# Substitutions in a nanobody directed at a bacterial lipoprotein-sorting protein

The target was a bacterial outer membrane lipoprotein-sorting protein.

Target sequence: MGASNEFIEEYNSVRLNDEKKEGRACYKLELTRKPESSAGYSRLVVWVDKEYLVPLMIDYYHDDDPELWEKQLILSEIQLIDGIYTPMKVVMYNKLDATHTSMEITDITYEVDLPDDLFTEMGMQK

Starting nanobody, numbered sequentially: QVQLVESGGGSVQPGESLRLSCQASGRNIRLFDMAWYRQAPGKQRELVARISLDGDTKYGDSAWGRFTISRDNTRNTVYLQMTSLNVEDTAVYYCNGENPAVIRGGSLASYWGRGTQVTVSS

Co-folded model of the target and the binder:
Amino acid sequence: MGASNEFIEEYNSVRLNDEKKEGRACYKLELTRKPESSAGYSRLVVWVDKEYLVPLMIDYYHDDDPELWEKQLILSEIQLIDGIYTPMKVVMYNKLDATHTSMEITDITYEVDLPDDLFTEMGMQK
Amino acid sequence: QVQLVESGGGSVQPGESLRLSCQASGRNIRLFDMAWYRQAPGKQRELVARISLDGDTKYGDSAWGRFTISRDNTRNTVYLQMTSLNVEDTAVYYCNGENPAVIRGGSLASYWGRGTQVTVSS
């Protein structure tokens, strides 16, 4: 049965007011873990580039406390590789201990399949 | 599309060790947060161990001190080394991955394997 390729929607989403990040227009989404989900973060805030349809920034909130900002992922240096917009630099900040990890991705092509309905009006705006 | 396939489960006696593997295919897991969960019959699925894309690890209470999660991004594989197993560790163990670069249905992509059975009996 399809368990080995199972995709599960672990979060409910609400669209917040749009914002700019690094001069780029973004959708802003708030993802709240579903009651039945065992996903590792209670809440995420995601900024999705409107032109490229990839995340540029994600704030992660602690498993046990949706007000505790734990980590921030920043994706940058977007390049078009094999028809797919690909972040070539990724930085994860740990807000609890004020550390970070940077990775440069020069030889990896992402495959991103974003369904059209992701960007239809789904949440309360303004 | 990402597929996760667990292996290495089996039957062992209390005090023994097992190493589980989770082979990913379809995409490189370098930017995934990866995890192992388990579910015993009649119980809720619970976290065993998580390893973030930055290498940060977190362990569930039942696994602390006995299990070690690790990842090998060049082999696209995540491991769970289990030691000092006891009968309460009997469960189906599931590999999980979350990909922040994919948002689908208004949610982050989360992928689950089919699980591998671990049975600890005397």

All structures and binding outcomes here were computed, not measured.

1. The first candidate examined Ser107His in CDR3. Predicted binding was greatly enhanced, and it became the current lead. Serine had touched target Glu9 and Tyr11, hydrogen-bonding to the latter's backbone, whereas histidine lay against Glu9 and Ser13. The ring may cover this polar patch better, although the binder also shifted, with its Leu47 replacing Tyr37 against target Ser38.

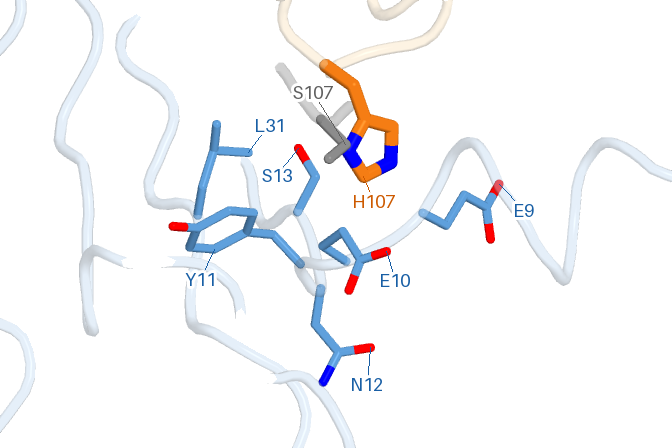
Ser107His near target Glu9, Tyr11 and Ser13, with the old side chain gray, the new one orange and target residues blue. These views use one predicted model apiece and draw its polar contacts as dashes; the discussion ignores those that don't recur across predictions.

2. Benchmarked against the current lead, the candidate combining Leu53Phe in CDR2 with His107Arg in CDR3 ranked far lower for predicted binding. Phenylalanine kept leucine's contacts with target Leu73 and Met92 but lost Met103. Arginine left target Ser13 to lie along Phe7, Ile8 and Glu9, and the pose shifted. Neither substitution could be blamed individually.

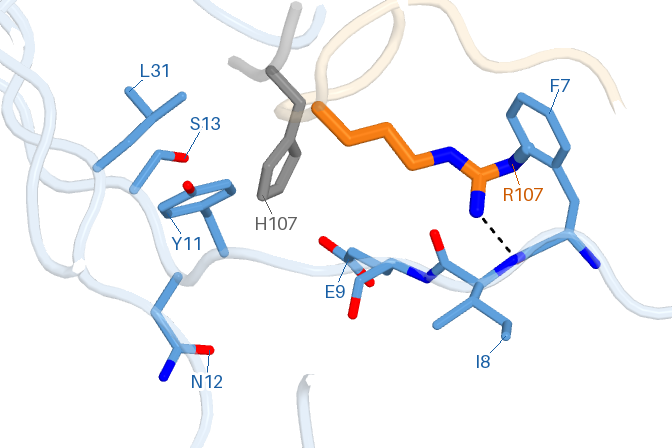
His107Arg near target Phe7, Ile8, Glu9 and Ser13.

3. With Lys58Tyr present in CDR2, the binder's hold was predicted to loosen. Lysine's salt bridge to target Asp63 gave way to a hydrogen bond, and in the shifted pose binder Ser52 lost its hydrogen bond to target Tyr41. A neutral hydroxyl was probably a poorer partner for the carboxylate than a positive charge.

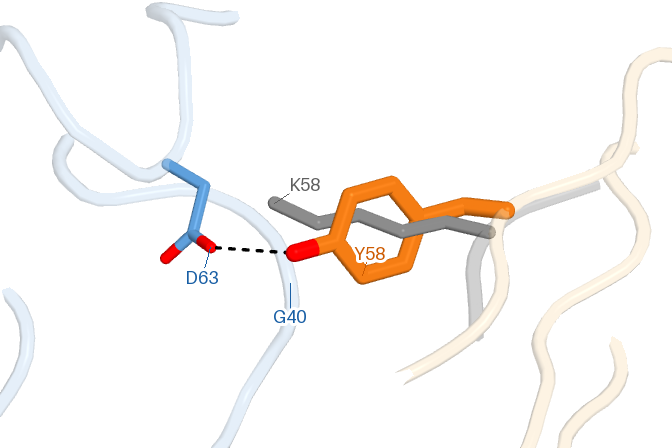
Lys58Tyr beside target Gly40 and Asp63.

4. Pro100Gln was examined in CDR3. Modelled binding was enhanced, and the substitution was carried forward. Proline had rested on target Leu73, while glutamine hydrogen-bonded to Tyr60, suggesting that its longer, polar side chain suited the tyrosine hydroxyl. Other contacts also changed, with binder Ile103 reaching target Val46 and binder Tyr37 bonding to target Glu10.

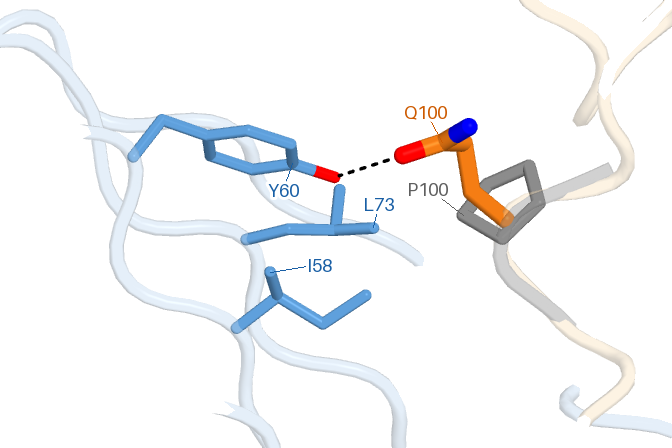
Pro100Gln among target Ile58, Tyr60 and Leu73.

5. Compared with the current lead, the CDR2 candidate Leu53Ile ranked far lower for computed binding. Leucine had nestled against target Leu73, Met92 and Met103, but the variant could not be placed reliably. Since both residues are hydrophobic and equal in size, this strand surface may be sensitive to where the side chain branches.

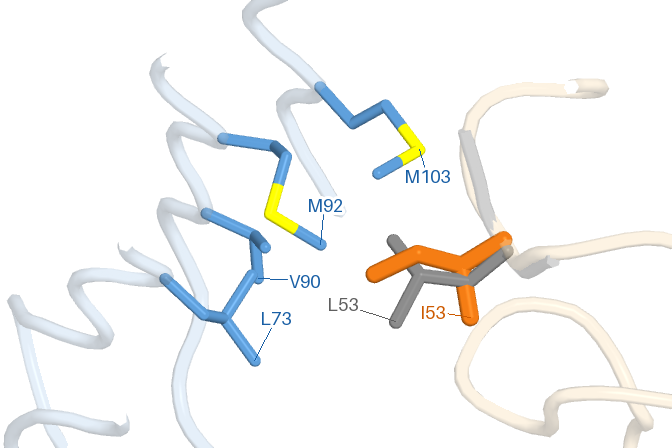
Leu53Ile, overlaid on the earlier pose, with target Leu73, Val90, Met92 and Met103.

6. When CDR1 carried Arg27Phe, the predicted hold loosened sharply. Arginine had lain against target Ile84 and Tyr110, and phenylalanine kept only Tyr110. The binder shifted, losing its recently gained contacts with target Glu10 and Val46. A long, flexible side chain may span this site better than a rigid ring.

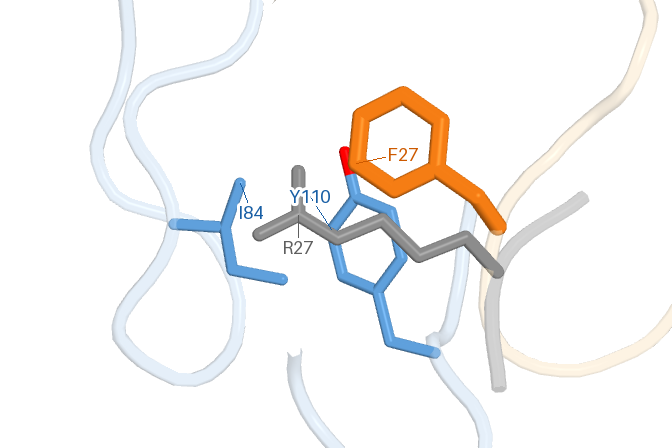
Arg27Phe beside target Ile84 and Tyr110.

7. Arg30Val in CDR1 and Arg50Phe in CDR2 were examined together. Predicted binding was enhanced, and both entered the current lead. Position 30 exchanged a salt bridge with target Asp107 for contact with Ile105. Position 50 gave up a hydrogen bond to the backbone of target Ser38 and contacts with Ala39 and Gly40, settling against Tyr41. The pose shifted, and binder Ser52 gained a hydrogen bond to target Lys71. Nonpolar packing plausibly outweighed the lost polar bonds, but the two contributions were not separated.

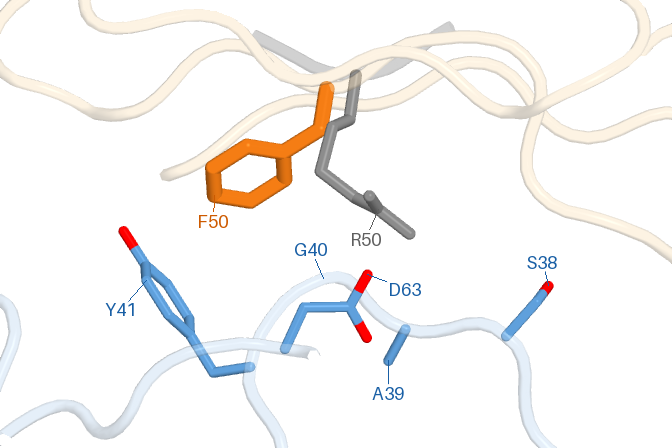
Arg50Phe near target Ser38, Ala39, Gly40 and Tyr41.

8. Against the current lead, the candidate pairing Lys58Asp in CDR2 with His107Asp in CDR3 ranked far lower for predicted binding. Lysine had touched target Gly40 and Tyr41 and by now paired with Glu70, while histidine met Glu9 and Ser13. No dependable pose emerged for the variant. Either aspartate could have been repelled by the nearby target glutamate.

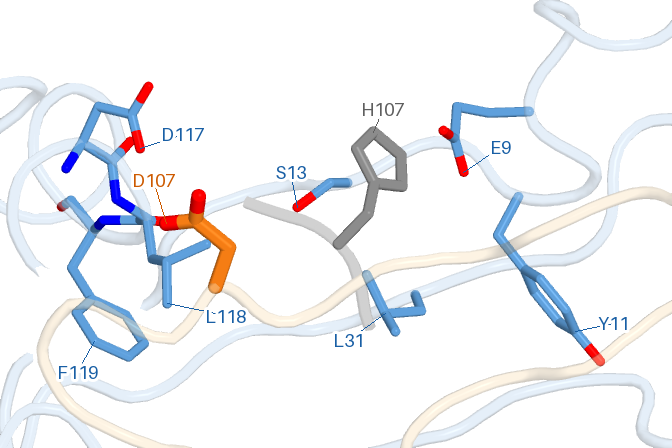
His107Asp, overlaid on the earlier pose, near target Glu9, Tyr11 and Ser13.

9. With Ala101Ser in CDR3, the modelled hold stayed about the same, and alanine was kept. Both side chains rested against target Pro87, so the added hydroxyl appeared to offer little at this nonpolar contact.

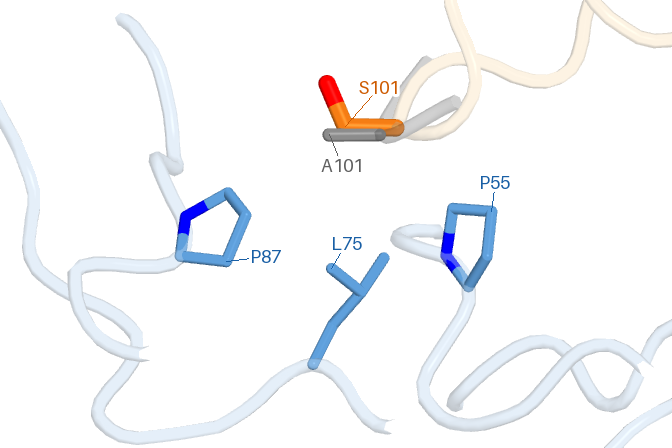
Ala101Ser among target Pro55, Leu75 and Pro87.

10. Ser52Tyr was examined in CDR2, and predicted binding was diminished. Serine's hydrogen bond to target Lys71 was replaced by packing against Tyr41, with which binder Phe50 and Lys58 both lost contact. The bulky ring seemed to compete with its neighbours for a surface they already covered.

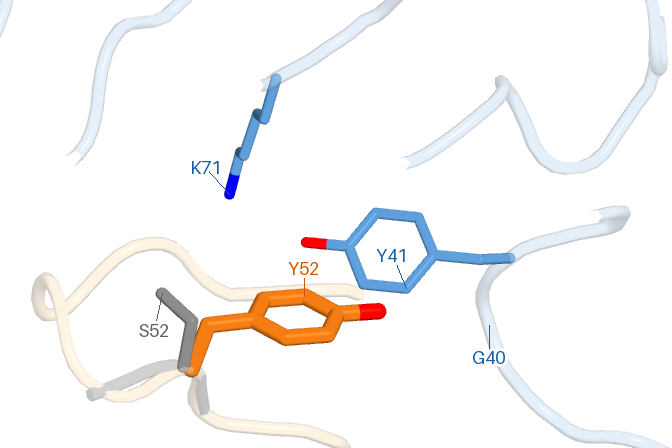
Ser52Tyr near target Gly40, Tyr41 and Lys71.

11. Benchmarked against the current lead, the CDR3 candidate Gln100Arg ranked far lower for modelled binding. The hydrogen bond to target Tyr60 disappeared, and the binder adopted a different pose, with arginine pairing with target Glu22 and touching Ile74 and Tyr93. The original site may not have accommodated the longer, charged side chain.

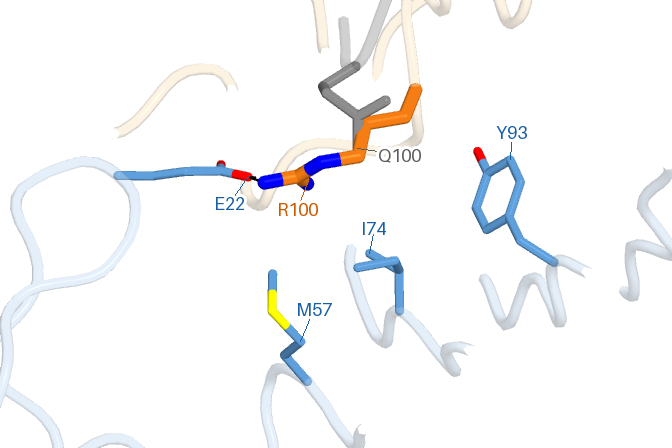
Gln100Arg, with the old binder overlaid on the new pose, near target Glu22, Ile74 and Tyr93.

12. With Val30His present in CDR1, the hold was predicted to loosen greatly. Valine had sat against target Ile105, whereas the variant gave no trustworthy pose. A polar ring may fit poorly there, although arginine's earlier presence at this position argued against a simple size limit.

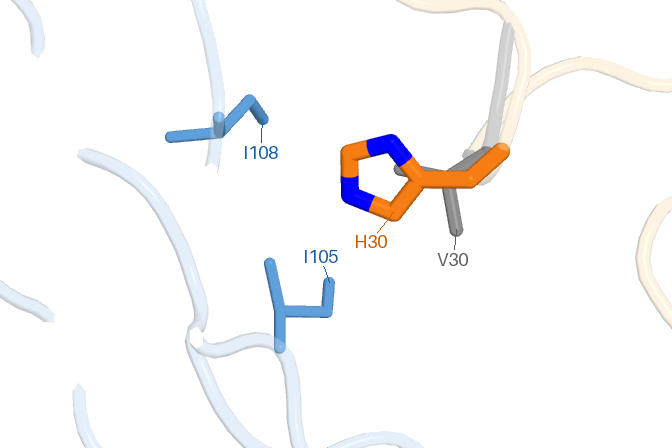
Val30His, overlaid on the earlier pose, beside target Ile105 and Ile108.

13. Arg104His was examined in CDR3. Computed binding was essentially unaffected, and the current lead stood. Neither residue made a lasting target contact, and a shift that brought binder Arg27 onto target Ile84 gave no evident benefit.

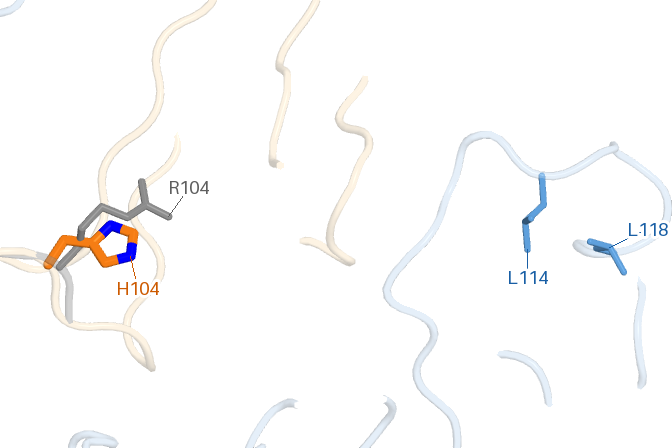
Arg104His with target Leu114 and Leu118.

14. Compared with the current lead, the Arg104Val candidate ranked about equally for predicted binding and was not adopted. Valine likewise found no consistent partner, suggesting that this CDR3 side chain contributed little to the interface.

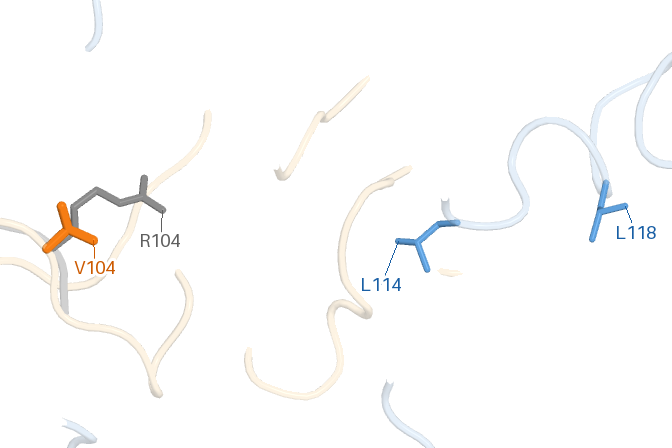
Arg104Val with target Leu114 and Leu118.

15. When CDR1 carried Asp33Leu, the modelled hold loosened sharply. Aspartate had only grazed target Tyr41 and Tyr60, and leucine made no persistent contact. The pose shifted and binder Ser52 lost its hydrogen bond to target Lys71, but the direct contacts did not explain so large an effect.

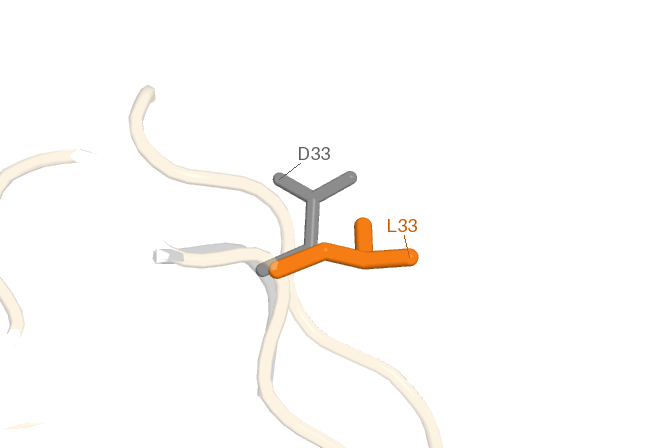
Asp33Leu, with the old binder overlaid on the new pose and no target residue close enough to draw.

16. Val102Thr was examined in CDR3. Predicted binding was largely unaffected, and valine was retained. Packing against target Leu118 gave way to a glancing contact with Pro55, and binder Asp56 stopped packing against target Lys71. Threonine's similar shape may have made the exchange tolerable.

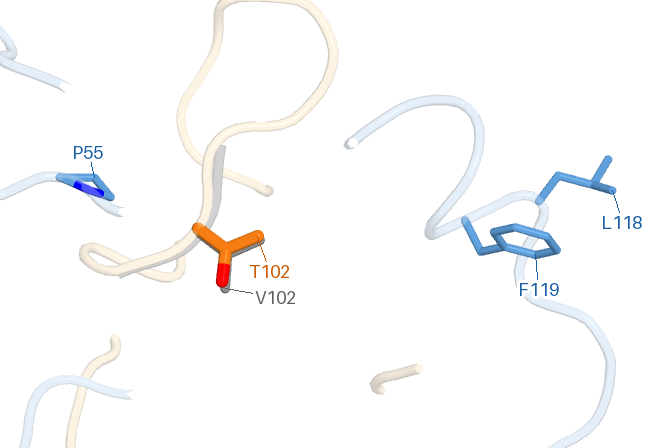
Val102Thr among target Pro55, Leu118 and Phe119.

17. Set against the current lead, the CDR2 candidate Phe50Tyr ranked about equally for computed binding and was not adopted. The ring stayed against target Tyr41 and added a hydrogen bond to it. Binder Arg45 gained a salt bridge to target Glu10, while binder Asp56 lost its packing on target Lys71. The new polar bonds may have only repaid the cost of shedding water.

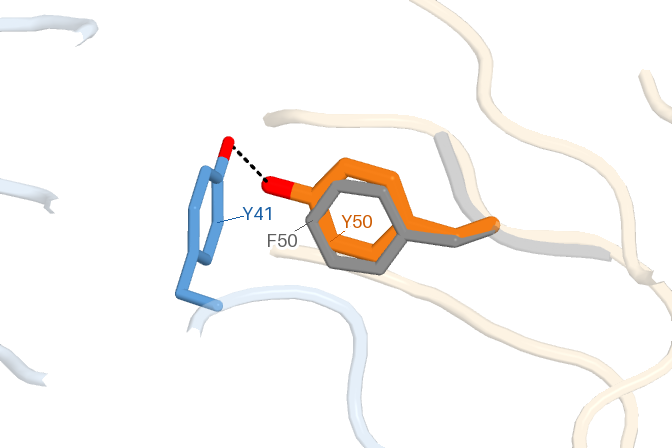
Phe50Tyr beside target Tyr41.

The best design carried Arg30Val, Arg50Phe, Pro100Gln and Ser107His, and its predicted binding was far better than that of the starting nanobody.

Final sequence: QVQLVESGGGSVQPGESLRLSCQASGRNIVLFDMAWYRQAPGKQRELVAFISLDGDTKYGDSAWGRFTISRDNTRNTVYLQMTSLNVEDTAVYYCNGENQAVIRGGHLASYWGRGTQVTVSS

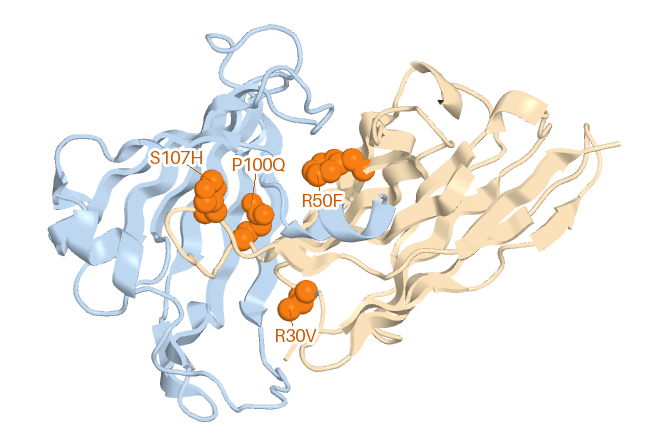
The final complex, with the target pale blue, the binder pale orange and the side chains that differ from the start as orange spheres.

Overall, the predictions favored well-fitted nonpolar side chains on the target's strands: binder Leu53 against target Leu73 and Met92, and binder Val30 and Leu31 against target Ile105. Binder Ile103 and Leu108 extended this hydrophobic contact but, like Leu31, were never varied. Either phenylalanine or tyrosine at binder position 50 suited target Tyr41, although the gain from Phe50 was seen only together with Val30.

Among polar residues, the predictions favored a neutral amide at binder position 100 for target Tyr60, histidine at 107 beside target Glu9 and Ser13, a small hydroxyl at 52 for target Lys71, and lysine at 58 near target Asp63 or Glu70. They also favored keeping binder Arg27 and Asp33, while positions 101, 102 and 104 tolerated the substitutions tried. They disfavored isoleucine at 53, leucine at 33, arginine at 100, the aromatic rings tried at 27, 30, 52 and 58, and the combinations Leu53Phe with His107Arg and Lys58Asp with His107Asp.